Designing an antibody against zinc uptake regulation protein

The target is zinc uptake regulation protein: MTTAPLGGSNTAPVRGRSTRQRAAVAAALDEVDEFRSAQELHDMLKHRGDSVGLTTVYRTLQSLADAGEVDVLRTSDGESVYRRCSSGDHHHHLVCRVCGKAVEVEGPAVEKWAESIASQHGYVNVAHTVEIFGTCESCAASPAP

The starting antibody Fv, with its heavy (H:) and light (L:) chains each numbered sequentially: VH: QVQLQESGPGLVKPSETLSLTCTVSGFSLRNSLIHWVRQAPGKGLEWLGVIDARGNADYNTPFTSRLTISVDTSKNQFSLKLSSVTAADTAVYYCARSELGYFDHWGQGTLVTVSS VL: EIVLTQSPDFQSVTPKEKVTITCRASQSVSRALHWYQQKPDQSPKLLIKHASTLQSGIPSRFSGSGSGTDFTLTINSLEAEDAATYYCQQTGDDLLTFGQGTKLEIK

Co-folded model of the target and the binder:
């Protein structure tokens, strides 16, 4: 995978190239607390009057994700969605597949189960990720989308 | 399996509008950009523009007044219209997919000849 | 507009030789430089992305290097099937451009 051009002469790739473009994408992410697709974020930027092109939005989102500044999830239908990183704590997400609203959740029972399975099979230093997708209460009750 | 297929008339008269369709399958439109690229016979590749599934498009500077790219997501189809064509617009036209700016899948291309 | 200039325009090569093609950008594109192969009467095929990352399914004899303005595509131990035209392409700004191409032929 590319860290490009993380070694160039001014040298952070997307950040060094267009700090304004990176800031614009980050600002769009700050406007919402939901996961959004690259296409939705580009649409938000366009409505704000920002002139960031399509290819740049996609590339910038990947750069922000590589730098740990955004969370990236892949939905069950394969779409990548992005959200500004919240706290630094390791959390699981419950995500509405209709509106993208996310709730950070803790799962101590999942942690214990993962440790138990790893121990049973002789694994050490295990890690896991869990994301839960569903339909939030407001979207499930909303007859007017 | 990712597939892109261009289609349209192979012959267009000067001053008329060239219309092409790219039909796609095997991938999520929500993550992808569709680009149009052309190649005049014996010449190099020329980027024309790009569109996303929501209909937002960017065009290469020489084409901003003549080129329209559109999408019909219900049909998995992307369309290109280039108005006021001349012989200089004779080329093989490709559609191509990208997610991160590079074109990882290309259609087979369709030749369009502009001639009286 | 970022202009990409490839060198050489044409090269006649013998199988098993090492081949080097260069691409120079008129301004820095960092590592947002990609390479494509196009055989006669075929669509272009992605070889290298982000200057040096080999695309899945591409033989390891192909490699890329460079950053900023100067980039190189290398074919170690050329095979007859590598006769094609090679293009660089940049995504360092919103107006995407290609180099003019480098044609490799087998002697």
């Amino acid at each position: 995978m590319t860290t490009a051009p993380l070694g160039g002469s001014n040298t952070a790739p997307v950040r060094g190239r267009s700090t304004r473009q990176r800031a614009a994408v980050a600002a769009a992410l700050d406007e919402v607390d939901e996961f959004r697709s690259a296409q939705e974020l580009h649409d938000m930027l366009k409505h704000r009057g920002d002139s960031v092109g399509l290819t740049t939005v996609y590339r910038t989102l990947q750069s922000l994700a590589d730098a740990g500044e955004v969370d990236v999830l892949r939905t069950s239908d394969g779409e990548s969605v992005y959200r500004r990183c919240s706290s630094g704590d390791h959390h699981h997400h419950l995500v509405c597949r209709v509106c993208g609203k996310a709730v950070e959740v803790e799962g101590p029972a999942v942690e214990k189960w993962a440790e138990s399975i790893a121990s049973q099979h002789g694994y050490v230093n295990v890690a896991h990720t869990v994301e839960i997708f569903g339909t939030c209460e407001s979207c499930a009750a909303s007859p007017a989308p | 399996q990712v597939q892109l297929q261009e289609s349209g008339p192979g012959l267009v008269k000067p001053s008329e509008t060239l219309s092409l369709t790219c039909t796609v399958s095997g991938f999520s439109l929500r993550n992808s950009l569709i680009h149009w690229v052309r190649q005049a016979p014996g010449k190099g590749l020329e980027w024309l523009g790009v569109i996303d599934a929501r209909g937002n498009a960017d065009y290469n500077t020489p084409f901003t007044s003549r080129l329209t790219i559109s999408v019909d997501t219900s049909k998995n189809q992307f369309s290109l219209k280039l108005s006021s064509v001349t012989a200089a617009d004779t080329a093989v036209y490709y559609c191509a997919r990208s997610e991160l700016g590079y074109f990882d899948h290309w259609g087979q291309g369709t030749l369009v000849t502009v001639s009286s | 507009e970022i202009v990409l200039t490839q060198s050489p325009d044409f090269q006649s090569v013998t199988p098993k030789e090492k081949v080097t093609i260069t691409c120079r950008a008129s301004q820095s594109v960092s590592r947002a430089l990609h390479w494509y192969q196009q055989k006669p009467d075929q669509s272009p095929k992605l070889l290298i992305k982000h200057a040096s990352t080999l695309q899945s399914g591409i033989p390891s004899r192909f490699s890329g290097s460079g950053s900023g303005t100067d980039f190189t595509l290398t074919i170690n131990s050329l095979e007859a099937e590598d006769a094609a035209t090679y293009y660089c392409q940049q995504t360092g700004d919103d107006l995407l451009t290609f180099g003019q191409g480098t044609k490799l032929e087998i002697k």

Nothing here is measured in a lab; all structures and effects on binding are a model's predictions.

Is the combination H:S32F, H:D52T, L:V29A and L:S30N favourable for binding? Prediction: no, unfavourable. In the starting design, H:Asp52 rests against the target's Gln39 and Leu54, while H:Ser32 grazes Gln39 and Tyr58. Neither light-chain residue makes steady contact, so suspicion falls on the heavy-chain replacements, but the mutant has no reliable bound structure to confirm it.

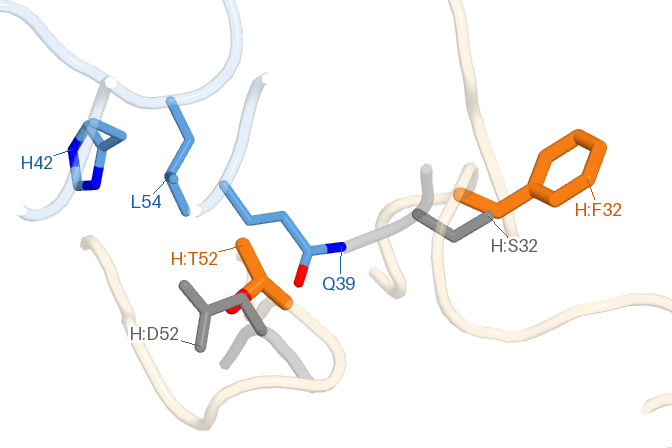
H:D52T and H:S32F near target Gln39, His42 and Leu54, with old side chains gray, new ones orange and target residues blue. Throughout, dashed lines are the polar contacts of just the one model drawn; the text follows the consensus of the predictions, so the two can differ.

Does a mutant with H:V50F, H:E99G and H:L100Q gain or lose affinity? Prediction: it loses affinity. H:Val50 originally lies against target Leu54 and H:Leu100 against Gln62, with H:Glu99 just brushing Tyr58. Phenylalanine may crowd Leu54, or glycine may loosen the third heavy-chain binding loop, CDR-H3. The effects cannot be separated.

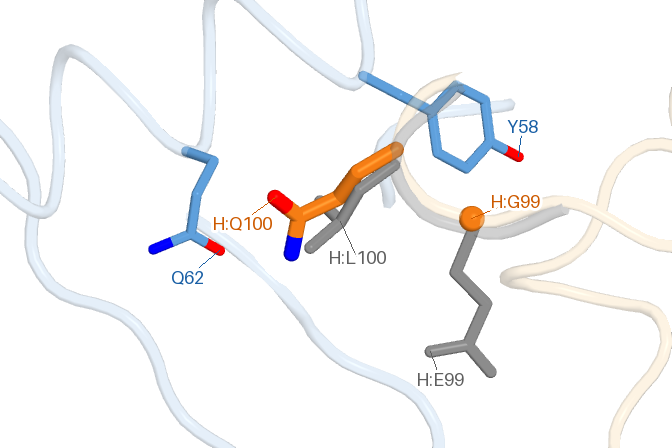
H:L100Q and H:E99G, overlaid on the earlier pose, with target Tyr58 and Gln62.

What would you anticipate from H:V50A alone? Prediction: essentially no change. Alanine scarcely reaches target Leu54, but H:Asp58 now leans on that leucine, and H:Glu99 gains a salt bridge to target Arg74. These contacts may offset the lost packing. The starting sequence remains the working design, the one on which each new mutant is built.

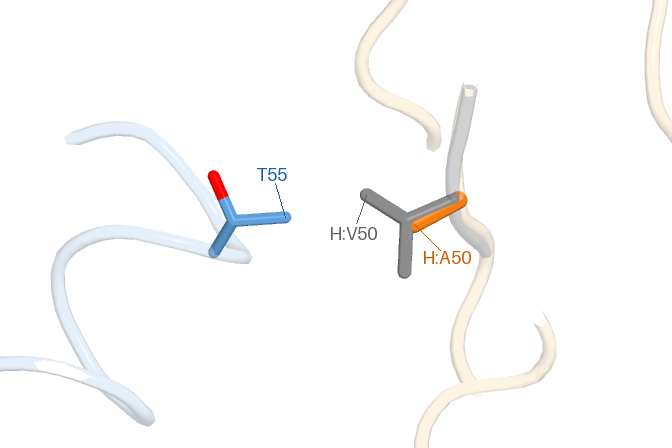
H:V50A beside target Thr55, with the old binder overlaid on the new pose.

Would H:N31V, H:D52Y and L:R31Y together favour binding? Prediction: no, they are unfavourable. H:Asn31 hydrogen-bonds to the target backbone at Gly78 and Ser80, which a valine side chain cannot do. Tyrosine may also be too large for the place H:Asp52 fills beside Gln39 and Leu54. L:Arg31 has no steady contact to lose.

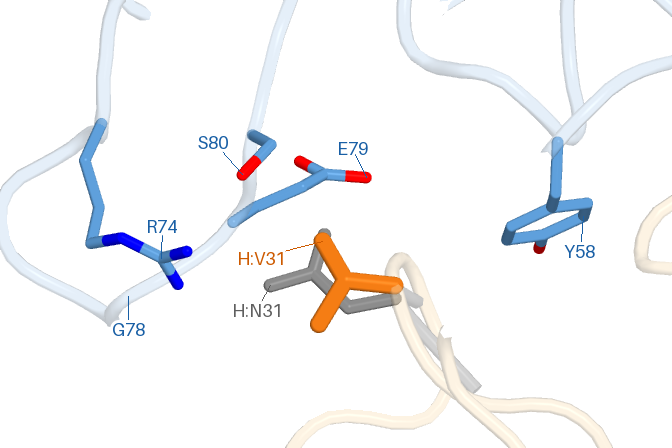
H:N31V, overlaid on the earlier pose, with target Tyr58, Arg74, Gly78, Glu79 and Ser80.

Does affinity rise or fall with H:R30K, H:L33S, H:R54H and L:S28Y? Prediction: it falls. H:Arg30 forms salt bridges with target Asp77 and Glu79, H:Leu33 covers Leu54 and Tyr58, and H:Arg54 lies along Gln39. L:Ser28 has no regular partner. Lysine keeps the positive charge, whereas serine gives up hydrophobic surface, one plausible cost among several.

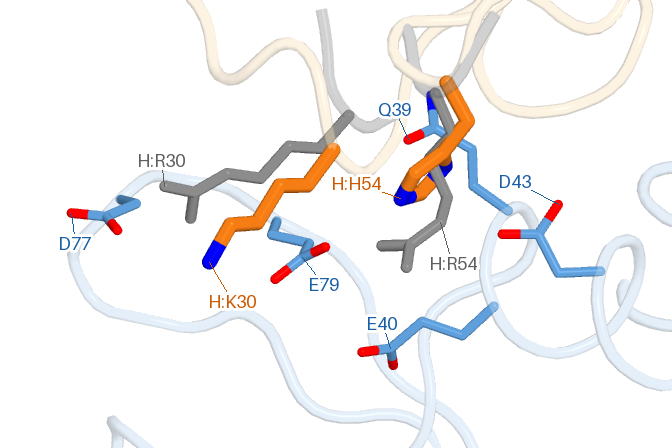
H:R30K and H:R54H with target Gln39, Glu40, Asp43, Asp77 and Glu79.

What should happen to binding with H:V50T, H:D58T, L:V29A and L:D94I? Prediction: a decline. H:Asp58 hydrogen-bonds to the backbone of target Leu54, the residue H:Val50 touches, while L:Asp94 bonds to Thr56 and the Gly53 backbone. Aspartate suits the exposed backbone at the start of a helix like this one, so replacing both may remove an anchor.

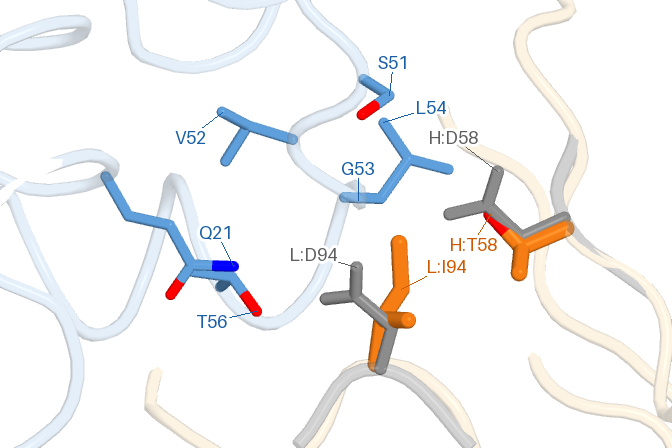
L:D94I and H:D58T, overlaid on the earlier pose, with target Gln21, Ser51, Val52, Gly53, Leu54 and Thr56.

Are H:L29D, H:I51N, H:R54G and L:R31H a favourable set? Prediction: no, unfavourable. Target Gln39 normally hydrogen-bonds to the H:Leu29 backbone and sits against H:Arg54. H:Ile51 only skims Leu54, and L:Arg31 is unengaged. Putting polar groups in place of leucine and isoleucine could disturb the loops themselves, though no dependable complex emerges to show this.

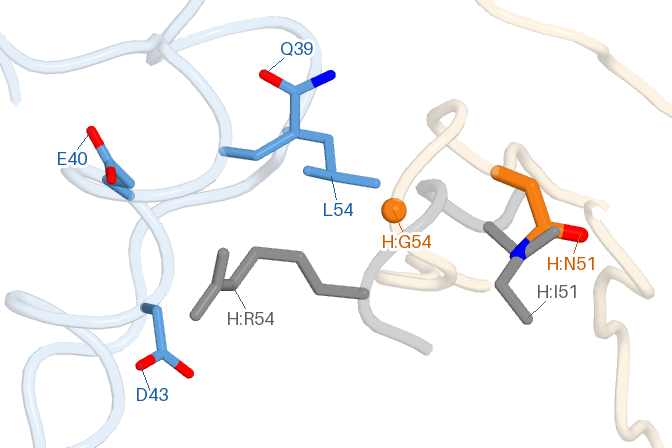
H:R54G and H:I51N with target Gln39, Glu40, Asp43 and Leu54.

Is affinity gained or lost with H:L33F, H:N56D and L:S30T? Prediction: it is lost. H:Asn56 touches target His42 and hydrogen-bonds to Lys46. Aspartate might seem a good match for that lysine, but target Asp43 is nearby and could repel it. Phenylalanine may also fit poorly against Leu54 and Tyr58. L:Ser30 makes no lasting contact.

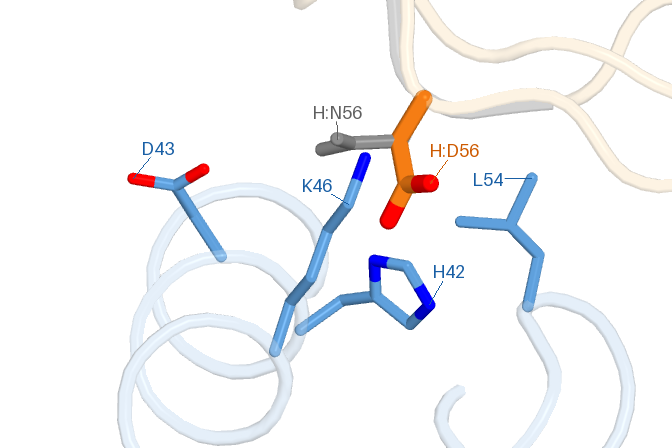
H:N56D, overlaid on the earlier pose, with target His42, Asp43, Lys46 and Leu54.

If you try H:L33W by itself, what would you expect? Prediction: a decline in binding. Leucine nestles against target Leu54 and Tyr58, whereas the tryptophan mutant cannot be placed on the target with confidence. Both side chains are hydrophobic, so this isolated replacement suggests that size and shape matter here.

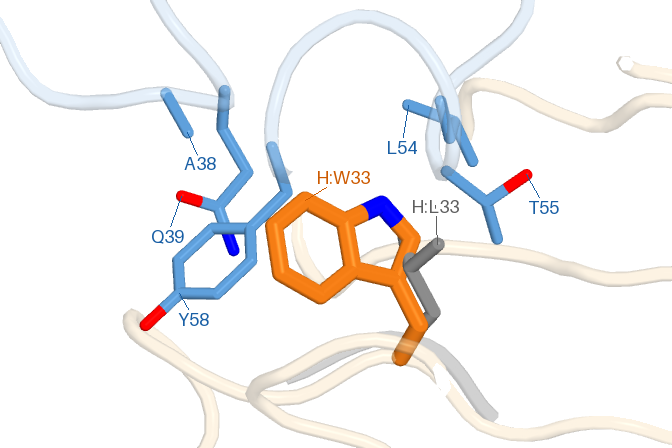
H:L33W with target Ala38, Gln39, Leu54, Thr55 and Tyr58.

Do H:R54N, H:A57W, L:H50Y and L:L96S help binding? Prediction: no, they harm it. H:Arg54 packs against target Gln39 and L:Leu96 against Thr55, and shorter side chains may not reach. Tryptophan adds bulk where H:Ala57 only grazes Leu54, while L:His50 has no steady partner. Any of the replacements could contribute.

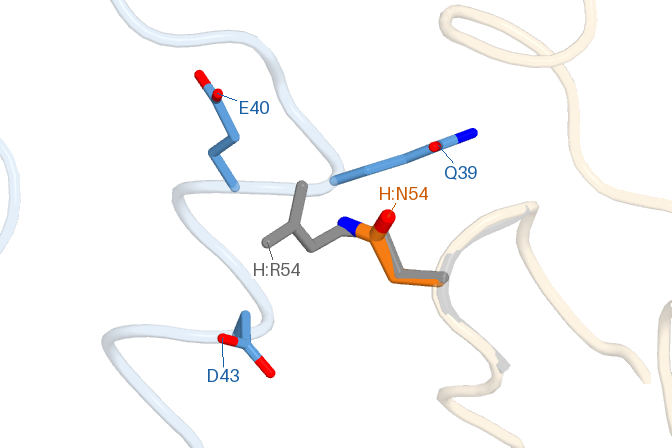
H:R54N, overlaid on the earlier pose, with target Gln39, Glu40 and Asp43.

Does the H:A53H mutant gain or lose affinity? Prediction: it loses affinity. H:Ala53 makes only glancing contact with target Gln39, and the mutant has no trustworthy pose, so contacts explain little. This part of CDR-H2 may simply lack room for a ring.

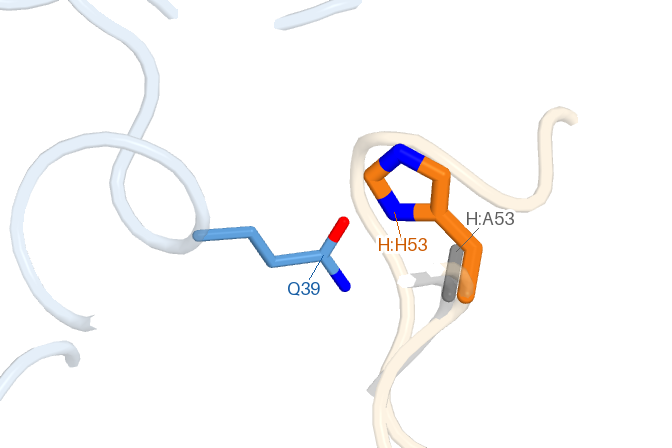
H:A53H beside target Gln39.

What outcome would you anticipate for H:L33P, H:D52Y and L:R31M? Prediction: weaker binding. H:Leu33 and H:Asp52 both meet target Leu54, while L:Arg31 holds nothing steadily. Proline restricts the backbone and tyrosine needs extra space, so either could spoil the fit around that leucine.

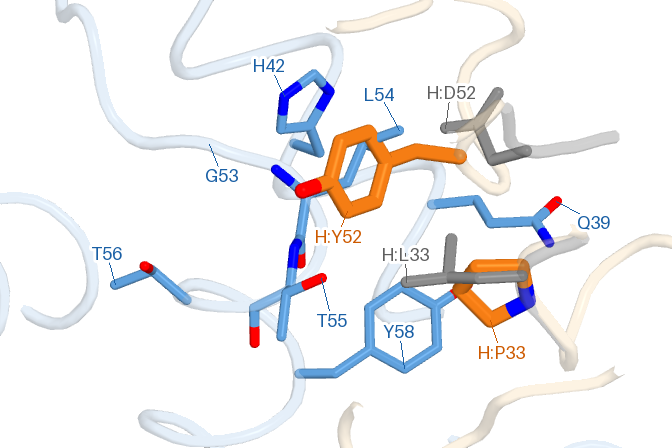
H:D52Y and H:L33P, overlaid on the earlier pose, with target Gln39, His42, Gly53, Leu54, Thr55, Thr56 and Tyr58.

Is L:A32Y a favourable change for binding? Prediction: yes, strongly favourable. Alanine at this CDR-L1 position makes no steady contact, but tyrosine reaches target Arg59 and packs against it. An aromatic ring offers a broad surface to arginine's long, flat-ended side chain, which probably explains the gain. With no other replacement to share the credit, L:A32Y enters the working design.

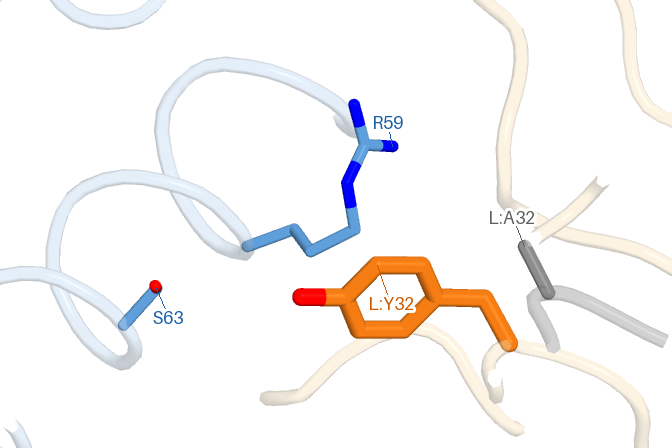
L:A32Y with target Arg59 and Ser63.

Does adding H:D52G, H:E99L, H:L100H and L:S28P raise or lower affinity? Prediction: it raises affinity. L:Pro28 settles against target Val14, which serine only brushed. H:Asn31 gains packing and hydrogen bonding with Ser80, and H:Val50 now meets Thr55.

Other contacts fade. H:Gly52 hardly reaches target Gln39 and Leu54, H:His100 only skims Gln62, and H:Leu99 loses glutamate's faint touch on Tyr58. The backbone bonds from H:Leu29 and H:Arg30 to Gln39 disappear, as does the H:Arg30 salt bridge to Glu79. These mixed changes do not clearly explain the gain. All four replacements join the working design.

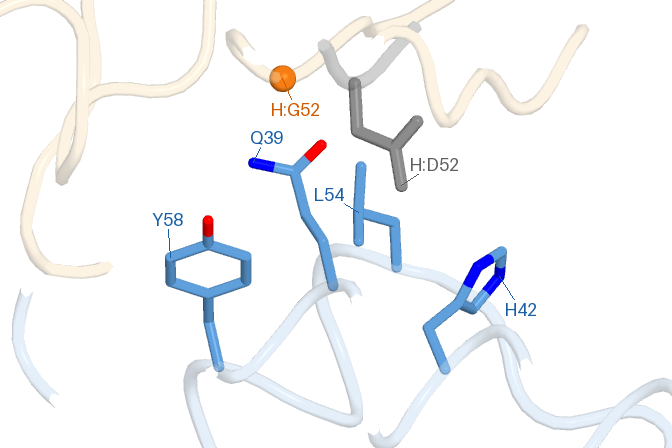
H:D52G with target Gln39, His42, Leu54 and Tyr58.

What would H:D58P do to binding? Prediction: a steep decline. In the working design, H:Asp58 sits against target Gly53 and hydrogen-bonds to the Leu54 backbone. Proline's side chain cannot make that bond and may distort the antibody's own backbone too. The mutant finds no convincing bound position.

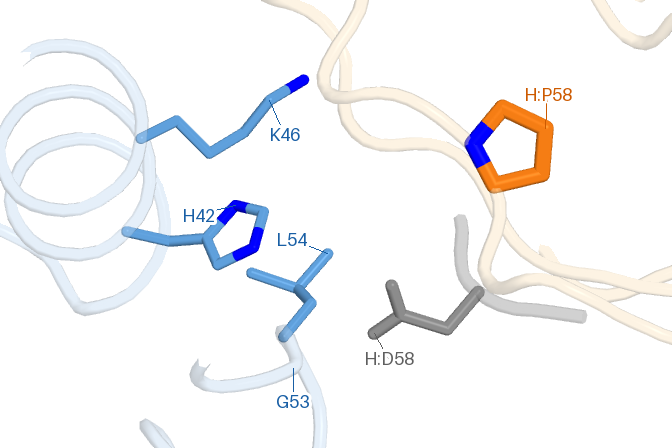
H:D58P with target His42, Lys46, Gly53 and Leu54.

Is it favourable to combine H:L33Q, H:G55T, L:Y32N and L:T91D? Prediction: no, strongly unfavourable. H:Leu33 now packs against target Leu54, Thr55 and Tyr58, and L:Tyr32 against Arg59, so polar amides probably sacrifice useful surface on both chains. The L:Thr91 backbone also bonds to Arg59, and H:Gly55 grazes Gln39, so the blame cannot be narrowed to one replacement.

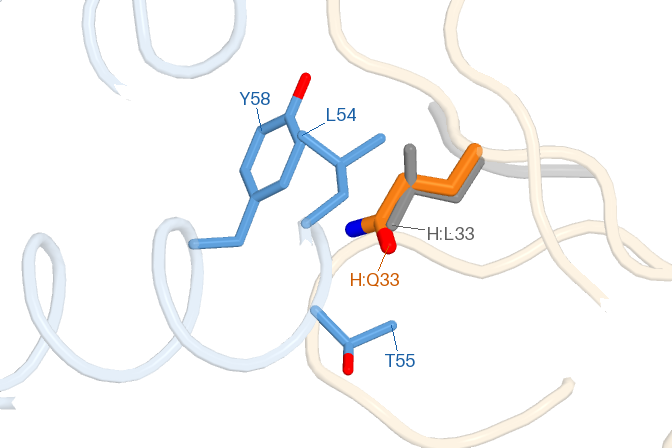
H:L33Q with target Leu54, Thr55 and Tyr58.

Does a mutant carrying H:G52N, H:H100Y and L:G92D gain or lose affinity? Prediction: it gains affinity. Where its predecessor made only light contact, H:Asn52 packs against target Leu54 and hydrogen-bonds to Tyr58. H:Tyr100 likewise turns a faint touch on Gln62 into packing and a hydrogen bond. L:Asp92 keeps glycine's backbone bond to Arg59, trades the one to Arg17 for a salt bridge, and bonds to Ser18.

Elsewhere, H:Arg30 regains its salt bridge to Glu79, H:Arg54 pairs with Asp43, and H:Asn56 meets His42. H:Asn31 gives up its added Ser80 contacts, and H:Leu33 leaves Thr55. Better polar pairing plausibly outweighs those losses, although no replacement can be credited alone. All three are carried forward.

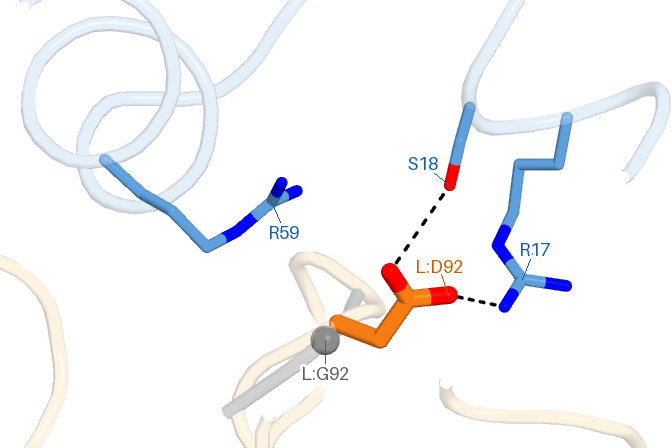
L:G92D with target Arg17, Ser18 and Arg59.

This working design ranks highest in the series, far above the start in predicted binding, with a moderately confident interface. Relative to the start it carries H:D52N, H:E99L, H:L100Y, L:S28P, L:A32Y and L:G92D.

Its sequence is: VH: QVQLQESGPGLVKPSETLSLTCTVSGFSLRNSLIHWVRQAPGKGLEWLGVINARGNADYNTPFTSRLTISVDTSKNQFSLKLSSVTAADTAVYYCARSLYGYFDHWGQGTLVTVSS VL: EIVLTQSPDFQSVTPKEKVTITCRASQPVSRYLHWYQQKPDQSPKLLIKHASTLQSGIPSRFSGSGSGTDFTLTINSLEAEDAATYYCQQTDDDLLTFGQGTKLEIK

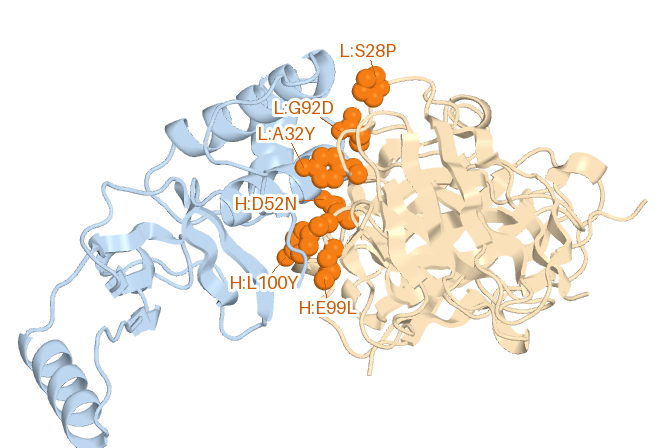
The whole final complex, with the target pale blue, the binder pale orange and side chains that differ from the start as orange spheres.

So what does this target want? The predictions favour a close fit around its helix running from Leu54 to Ser63. The clearest single gain comes from an aromatic ring, L:Tyr32, against Arg59. A medium-sized hydrophobic side chain, H:Leu33, suits Leu54 and Tyr58, while nearby H:Val50 tolerates trimming to alanine. Short hydrogen-bond acceptors, H:Asp58 and L:Asp94, hold the backbone where the helix begins. H:Asn52 and H:Tyr100 combine packing with hydrogen bonds to Tyr58 and Gln62, though their support comes from a combined mutant.

Around that centre, the modelled contacts favour complementary charges: H:Arg30 facing target Asp77 and Glu79, H:Arg54 facing Asp43, and L:Asp92 and L:Asp93 facing Arg17. Neutral amides supply further hydrogen bonds, from H:Asn31 to the Gly78 and Ser80 backbone and from H:Asn56 to Asp43 and Lys46.

The predictions argue most directly against tryptophan in place of H:Leu33, histidine in place of H:Ala53 and, above all, proline in place of H:Asp58. Every mutant that replaces H:Leu33 or H:Arg54 ranks lower, usually with other replacements alongside, so keeping both is the cautious choice.